The target is a WH1 domain-containing protein from Gnathostomata: MSETSICQARATVMLYDDANKKWVPSGNGPQVFSRVHIYHNPSNNTFRVVGRKIQQDQQVVINCPIAKGLKYNQATASFHQWRDMRQVWGLNFGSKEDAMLFANGMHHALEVLEGTASVGTAGPRPVNNGPSAEELEQQRR

The starting antibody Fv, with its heavy (HC) and light (LC) chains each numbered sequentially: VH: QVQLVQSGAEVKKPGASVKVSCKAFGYTFQDNGAHWVRQAPGQGLEWVGWINLFFDLNNYAQKFQGRVTMTRDTSISTAYMELSRLRSDDTAVYYCARAPDFYVAGDIWGQGTMVTVSS VL: DIQMTQSPSSVSASVGDRVTIACRASESIEKYLNWYQQRPGKAPQLLIYAASNLHSGVPSRFSGSGSGTDFTLTINSLQPEDFATYYCQQNLAPPFTFGGGTKLEIK

This is the structural model for those sequences.
Amino acid sequence: MSETSICQARATVMLYDDANKKWVPSGNGPQVFSRVHIYHNPSNNTFRVVGRKIQQDQQVVINCPIAKGLKYNQATASFHQWRDMRQVWGLNFGSKEDAMLFANGMHHALEVLEGTASVGTAGPRPVNNGPSAEELEQQRR
Amino acid sequence: QVQLVQSGAEVKKPGASVKVSCKAFGYTFQDNGAHWVRQAPGQGLEWVGWINLFFDLNNYAQKFQGRVTMTRDTSISTAYMELSRLRSDDTAVYYCARAPDFYVAGDIWGQGTMVTVSS
Amino acid sequence: DIQMTQSPSSVSASVGDRVTIACRASESIEKYLNWYQQRPGKAPQLLIYAASNLHSGVPSRFSGSGSGTDFTLTINSLQPEDFATYYCQQNLAPPFTFGGGTKLEIK
Repeated sequence: MSETSICQARATVMLYDDANKKWVPSGNGPQVFSRVHIYHNPSNNTFRVVGRKIQQDQQVVINCPIAKGLKYNQATASFHQWRDMRQVWGLNFGSKEDAMLFANGMHHALEVLEGTASVGTAGPRPVNNGPSAEELEQQRR
Repeated sequence: QVQLVQSGAEVKKPGASVKVSCKAFGYTFQDNGAHWVRQAPGQGLEWVGWINLFFDLNNYAQKFQGRVTMTRDTSISTAYMELSRLRSDDTAVYYCARAPDFYVAGDIWGQGTMVTVSS
Repeated sequence: DIQMTQSPSSVSASVGDRVTIACRASESIEKYLNWYQQRPGKAPQLLIYAASNLHSGVPSRFSGSGSGTDFTLTINSLQPEDFATYYCQQNLAPPFTFGGGTKLEIK
């Protein structure tokens, strides 16, 4: 994978069931605990949230692109939420430290997206004029 | 002061059910999780399950699936564990424990509730 | 399920001794390991969370180390109140399993 993880946190990934007005776990059953990453693709300067179950089949329970202008709501210190085109996502973090690290990662991704989207409309690929994904990953690790 | 106070000792026959209560004092009940842990006489600690008091979501150890139910009543800051179809090997002290971060287990423990299952 | 193995199952020591207790997980639990102390007839009490962080009010003679699968609890300069049973517990994913315990007895 040419993407670089810019943060990770432990959380239960939740979806909002609008029909029943309640949050339900993404994936199978309420015991799904996941490691959730923000991945950066430096070749096109995009970000996505990917979460996998920690045990069992390691099912992917979220794979959500981070769009420019995404509204990230820190509803509580340990529960954060946002909407994409199809769904309302929630992360129920295992600790306040994980929640803060993930929020900082999301804020960073959104800052980068605001700074780079206008560059991509006119000319060369705006994803980067700098180091490759592998170089950034090594520096960040 | 922050504390958890559990219901009193119970003596049950095989096949019965028991419901143990755990009343919280001195903190915001629904902002925390609660674990249930048991200890048979002379034995180690065994995790029974937990309830996420924020979402009312439960997670139980496999050996208790189908026999245990964990619930709460936020109006009286009380968590409950009900264990059905009791067997003699369910004889244990049952503890509740607060989890202030959902994955930081057991920072405040109740005093324990002895449940004895005998014919 | 993640299995937790403690060793030794018991240890005899004197006041002032240094004692080390080991805990091994059947798979990586990263840093998500708790240590508890249980005195006879009492509920367990949290000593250490996230492998190495002392819980509020725990004396500095207690320390924890390790990550991945191998963890240790160290007690420097044992005091009379430290004679108890010690449990590790993984806190990565449910079921949040405990080790079998280590009973620390006065020699």

All structures and binding outcomes here are computed predictions, with no experimental measurements behind them.

The first candidate, HC Phe55Ile, was predicted to be deleterious. In CDR-H2, the phenylalanine had rested against target Met14, Trp23 and Phe79, whereas the isoleucine variant could not be placed reliably. This hydrophobic patch probably suited a broad ring better than a short, branched side chain.

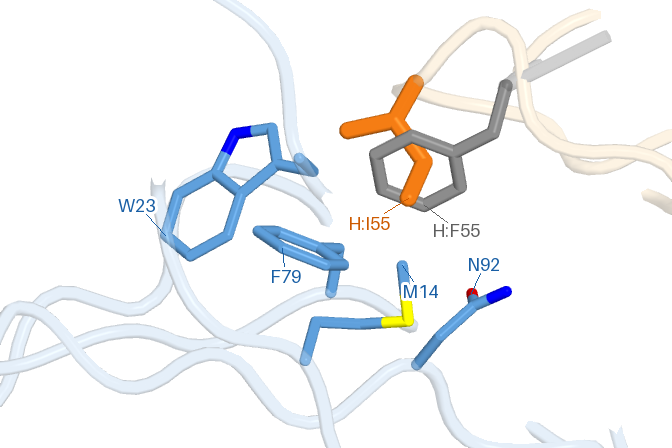
HC Phe55Ile near target Met14, Trp23, Phe79 and Asn92, with the old side chain gray, the new one orange and target residues blue. Here and below, any dashes link polar atoms that lie close in one sampled model; the text counts only contacts that most of the models share.

HC Val104Asn ranked higher and became the parent sequence, the running best on which further substitutions were made. The CDR-H3 valine had made no lasting contact, while asparagine grazed target Gly94, and HC Phe54 gained packing on target Leu136. These small changes did not clearly explain the improvement.

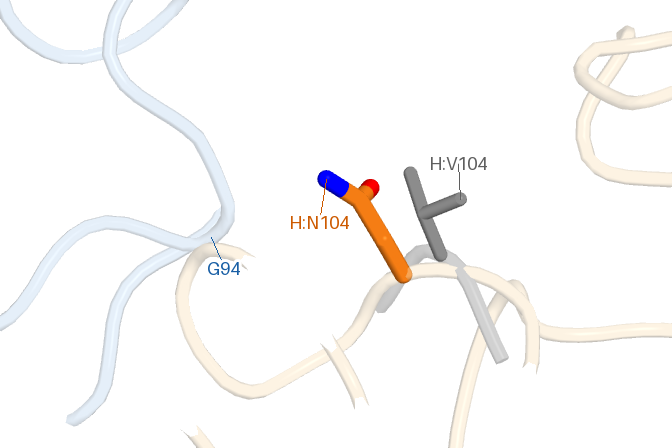
HC Val104Asn near target Gly94, with the old binder overlaid on the new pose.

With HC Gly33Asp, predicted affinity was much higher, and the substitution was kept. Neither residue at this CDR-H1 position steadily touched the target. However, HC Trp50 gained packing on target Gln31, HC Asn58 formed a backbone hydrogen bond with it, and HC Asn59 met target Pro30. The benefit seemed indirect, perhaps through better seating of CDR-H2, and came despite lost contacts with target Arg140 and Asn92.

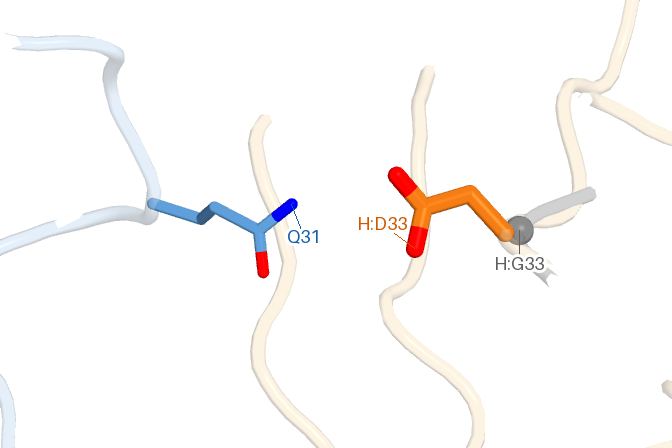
HC Gly33Asp shown with target Gln31.

HC Phe55Pro was predicted to be very harmful. The binder shifted, and proline lay against target Arg140 and Arg141 instead of Met14, Trp23, Phe79 and Asn92. The recently gained contacts with target Pro30 and Gln31 also vanished. Besides removing the aromatic ring, proline may have distorted the loop.

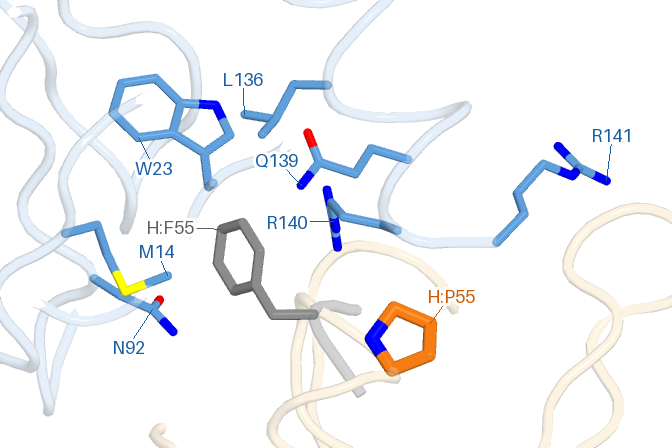
HC Phe55Pro with target residues including Met14, Trp23, Arg140 and Arg141.

The candidate HC Asn104Thr/LC Glu30Tyr ranked far lower. In the parent sequence, HC Asn104 had come to lie against target Phe33, and LC Glu30 in CDR-L1 formed a salt bridge with target Arg35. The variant had no dependable binding arrangement. Losing the negative charge was a plausible cause, but the substitutions were not tested separately.

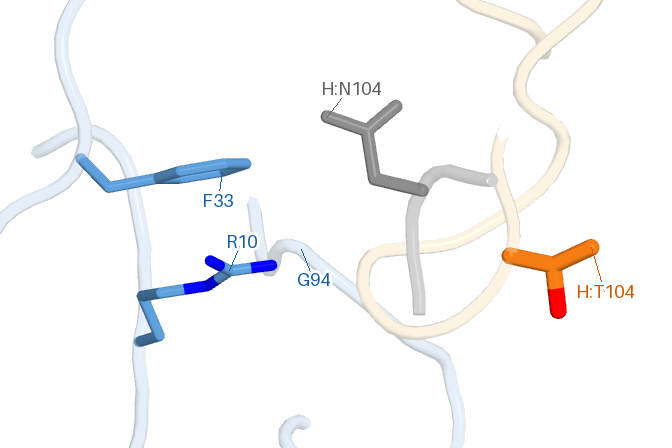
HC Asn104Thr near target Arg10, Phe33 and Gly94, with the variant overlaid on the earlier pose.

For HC Phe54Thr/LC Leu92Val, predicted affinity was much lower. HC Phe54 had no stable contact in the parent sequence, but LC Leu92 in CDR-L3 leaned on target Ile54 and hydrogen-bonded through its backbone to target Arg10. Valine might have been too short, although the modelled complex was too uncertain to implicate either substitution.

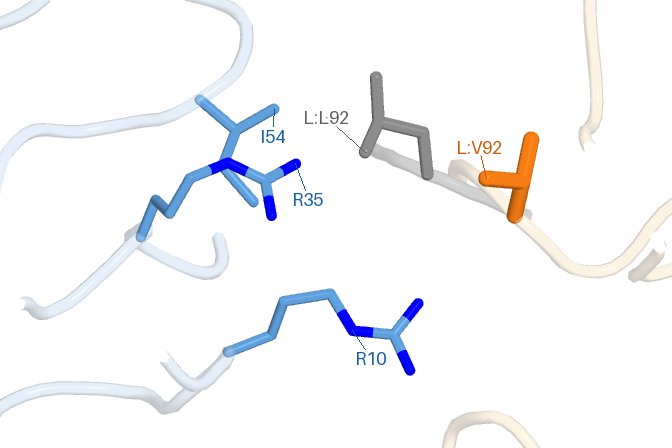
LC Leu92Val near target Arg10, Arg35 and Ile54.

LC Asn91Asp was predicted to be neutral and was not kept. Both residues bonded to target Arg10 through the CDR-L3 backbone, which probably made the side chain less important. A new hydrogen bond between HC Asn52 and target Gln31 brought no evident advantage.

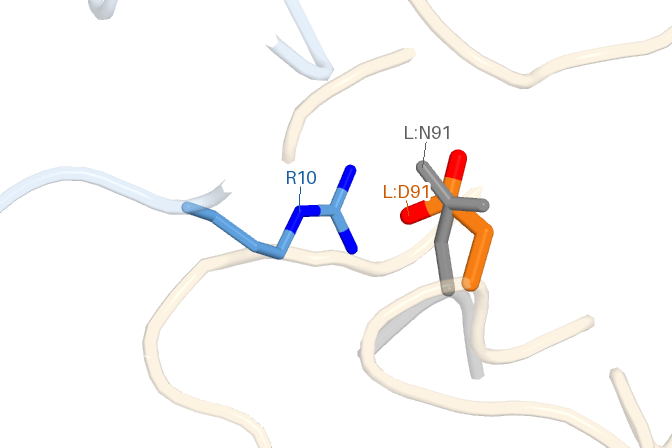
LC Asn91Asp beside target Arg10.

HC Phe102Asp/Asn104Leu was predicted to be beneficial, and both substitutions joined HC Asp33 in the parent sequence. Where HC Phe102 had only brushed target Ser95, aspartate lightly touched target Gly94, Ser95 and Lys96. Leucine retained the contact with target Phe33. HC Tyr103 gained packing on target Ser95, while HC Leu57 left target Met14. An acid near lysine and a hydrophobic side chain against phenylalanine both made chemical sense, but neither could be credited alone.

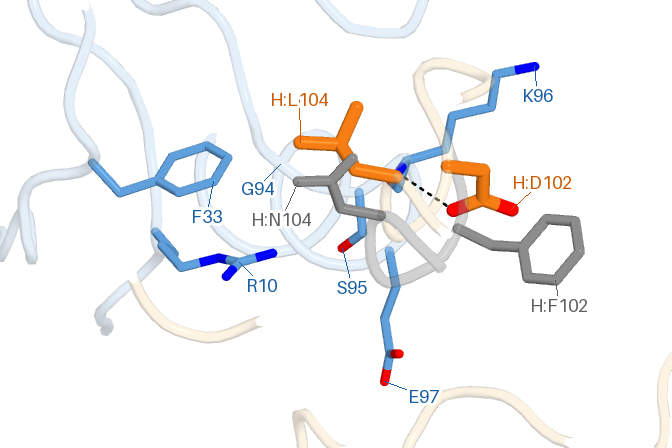
HC Phe102Asp/Asn104Leu with target residues including Phe33, Gly94, Ser95 and Lys96.

HC Asn52Gln, in CDR-H2, ranked far below this parent sequence. Asparagine had only skimmed target Gln31 and Asn92, whereas glutamine pressed against Gln31 and hydrogen-bonded to target Thr12 and Asn92. Meanwhile, LC Ile2, Glu27 and Ala93 all lost contact with target Gln55. The longer side chain may have gained its local bonds by tilting the light chain away.

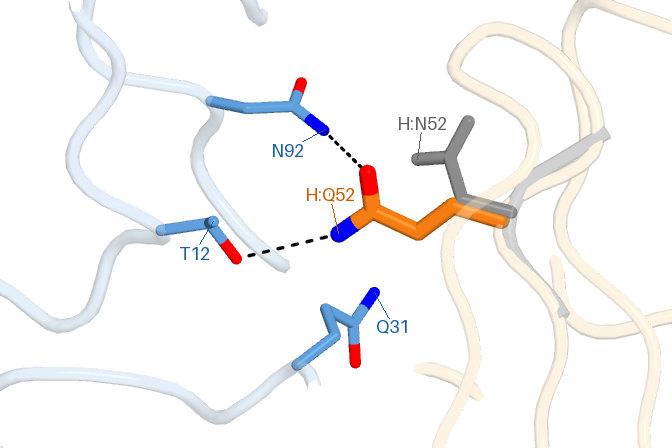
HC Asn52Gln near target Thr12, Gln31 and Asn92, with the old binder overlaid on the new pose.

HC Asn58Thr was predicted to be harmless but no better, so the parent sequence stood. The hydrogen bond from this CDR-H2 position to target Gln31 persisted, presumably because it joined backbone to backbone.

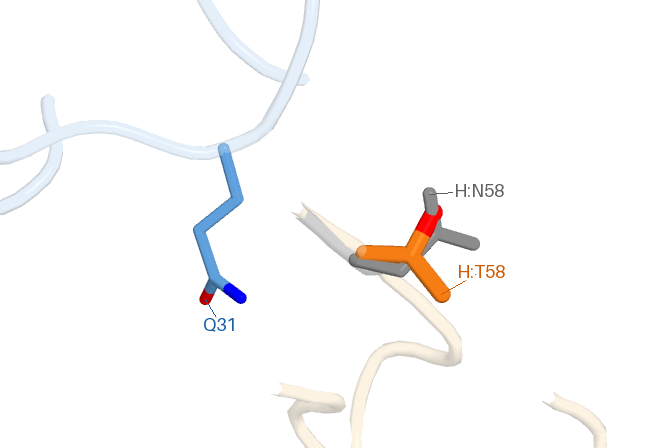
HC Asn58Thr beside target Gln31, with the old binder overlaid on the new pose.

With HC Phe55Leu/LC Tyr32Ile, predicted affinity was lower. Leucine still touched target Met14, Trp23 and Asn92 but no longer reached Phe79. In CDR-L1, isoleucine lay against target Arg10, as tyrosine had. Each substitution removed an aromatic face, and either could have weakened the packing.

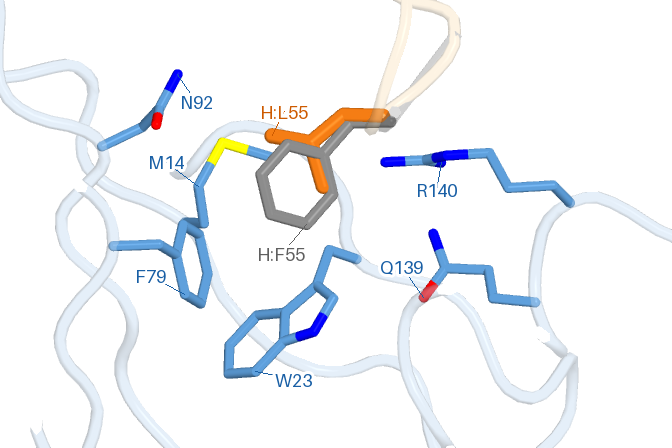
HC Phe55Leu near target Met14, Trp23, Phe79 and Asn92, with the old binder overlaid on the new pose.

LC Tyr32Arg was predicted to be harmful. Arginine maintained the packing on target Arg10 and added a salt bridge to target Asp98, but the light chain's contacts with target Gln55 were lost. Repulsion between the neighboring arginines may have outweighed the new attraction.

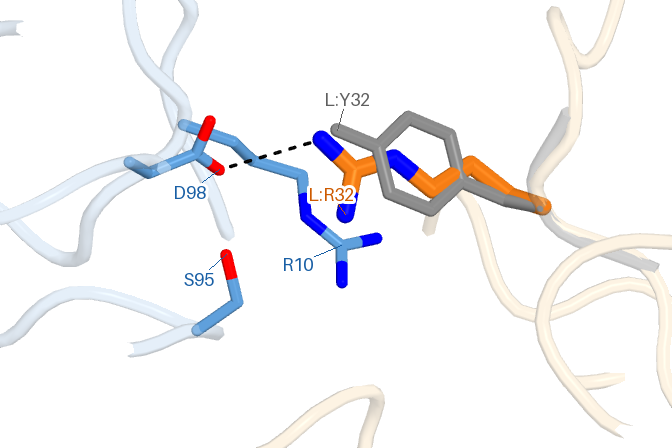
LC Tyr32Arg near target Arg10, Ser95 and Asp98, with the old binder overlaid on the new pose.

The candidate LC Asn91Glu ranked about level with the parent sequence and was not carried forward. Glutamate preserved the backbone bond to target Arg10 and added a salt bridge to it, while HC Asp102 paired with target Lys96. These gains were possibly offset in CDR-H3, where HC Asp101 lost its hydrogen bond to target Ser78 and HC Tyr103 lost contacts with target Gly94 and Ser95.

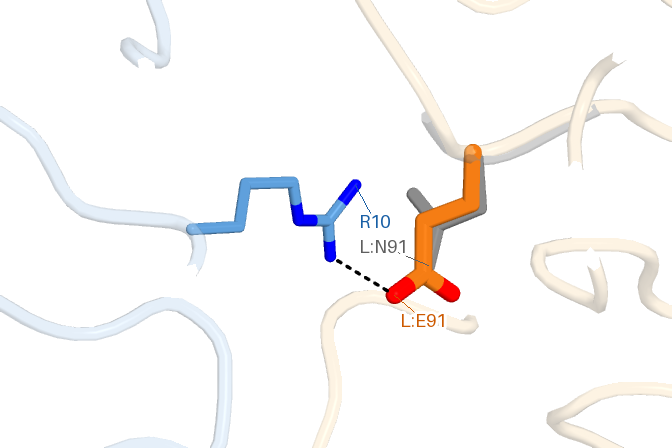
LC Asn91Glu beside target Arg10, with the old binder overlaid on the new pose.

HC Phe55Tyr/LC Ala93Leu was predicted to be strongly deleterious. Tyrosine stayed on target Met14, Trp23 and Phe79 but lost Asn92. LC Ala93 had fitted against target Ile54 and Gln55, whereas leucine scarcely met Ile54, and other light chain contacts with target Gln55 and Phe33 disappeared. Crowding in CDR-L3 was one possible explanation, though the tyrosine hydroxyl could also have contributed.

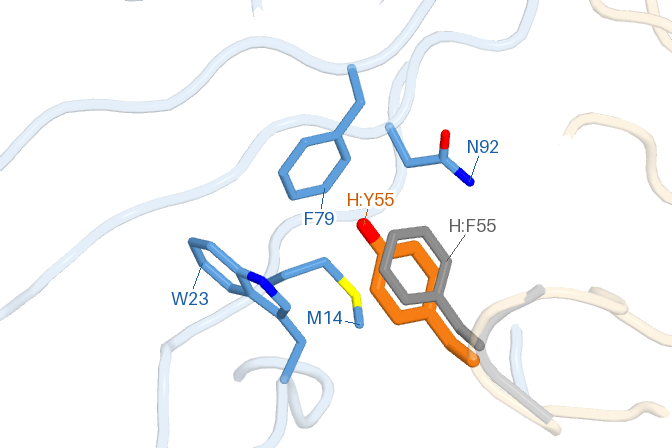
HC Phe55Tyr near target Met14, Trp23, Phe79 and Asn92.

HC Asn59Arg/LC Phe96Asn gave much lower predicted affinity. HC Asn59 had rested on target Pro30 and hydrogen-bonded to the backbone of target Gln31, while LC Phe96 lay against target Phe33. No trustworthy placement emerged for the variant. Either the bulky arginine or the missing ring might have been responsible.

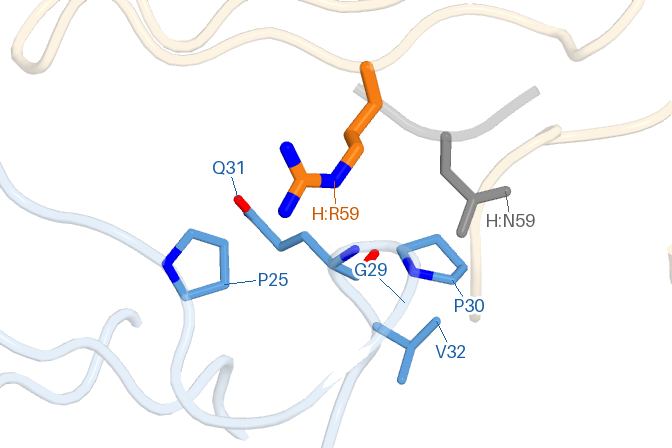
HC Asn59Arg with target residues including Pro30, Gln31 and Val32.

HC Asn52Tyr ranked much lower. In place of asparagine's light contacts, tyrosine hydrogen-bonded to target Thr12 and packed against target Gln31, but HC Trp50, Asn58 and Asn59 lost interactions with target Pro30 or Gln31. As with glutamine, a larger residue here appeared to disturb more than it added.

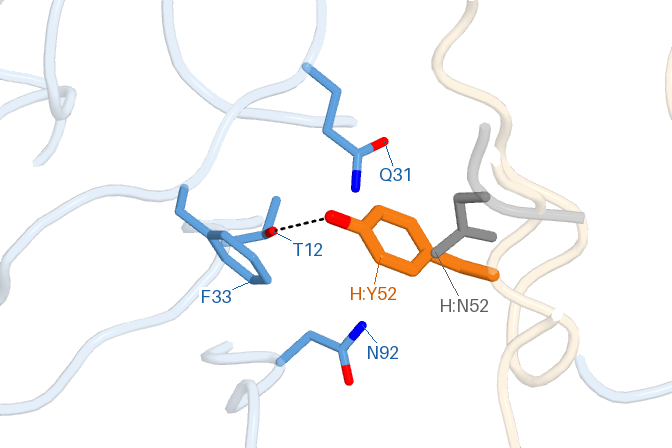
HC Asn52Tyr near target Thr12, Gln31, Phe33 and Asn92.

The best design overall carried HC Gly33Asp/Phe102Asp/Val104Leu and ranked far higher than the start: VH: QVQLVQSGAEVKKPGASVKVSCKAFGYTFQDNDAHWVRQAPGQGLEWVGWINLFFDLNNYAQKFQGRVTMTRDTSISTAYMELSRLRSDDTAVYYCARAPDDYLAGDIWGQGTMVTVSS VL: DIQMTQSPSSVSASVGDRVTIACRASESIEKYLNWYQQRPGKAPQLLIYAASNLHSGVPSRFSGSGSGTDFTLTINSLQPEDFATYYCQQNLAPPFTFGGGTKLEIK

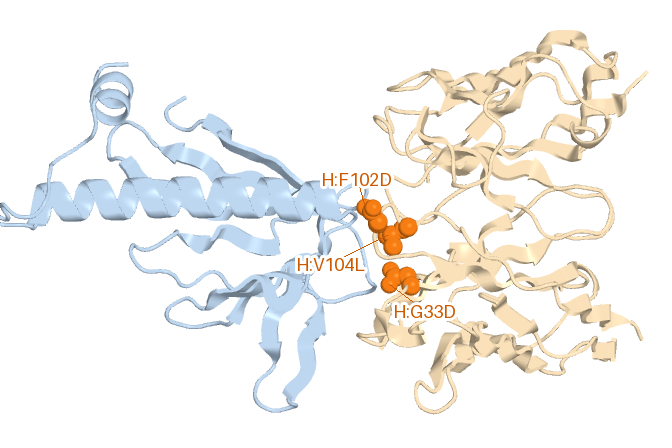
The final complex, with the target pale blue, the binder pale orange and the side chains that differ from the start as orange spheres.

Against this target, the predictions favored phenylalanine at HC 55 for the patch formed by target Met14, Trp23 and Phe79, and hydrophobic HC Trp50, HC Leu104 and LC Phe96 around target Phe33. They favored aspartate at HC 33, apparently as indirect support for CDR-H2 along target Pro30 and Gln31, and aspartate at HC 102 in combination with HC Leu104. HC Asp101 and Tyr103 supplied hydrogen bonds to target Ser78, Gly94 and Glu97.

On the light chain, the preferred design set Glu30 against target Arg35, Lys31 against target Glu97, Tyr32 against target Arg10, and Leu92 and the small Ala93 against target Ile54. LC 91 and HC 58, which bonded through their backbones, tolerated the polar replacements tried. The predictions argued against enlarging HC Asn52, removing the aromatic ring at HC 55 or placing a positive charge at LC 32, and they did not reward new local bonds that cost contacts elsewhere in the interface.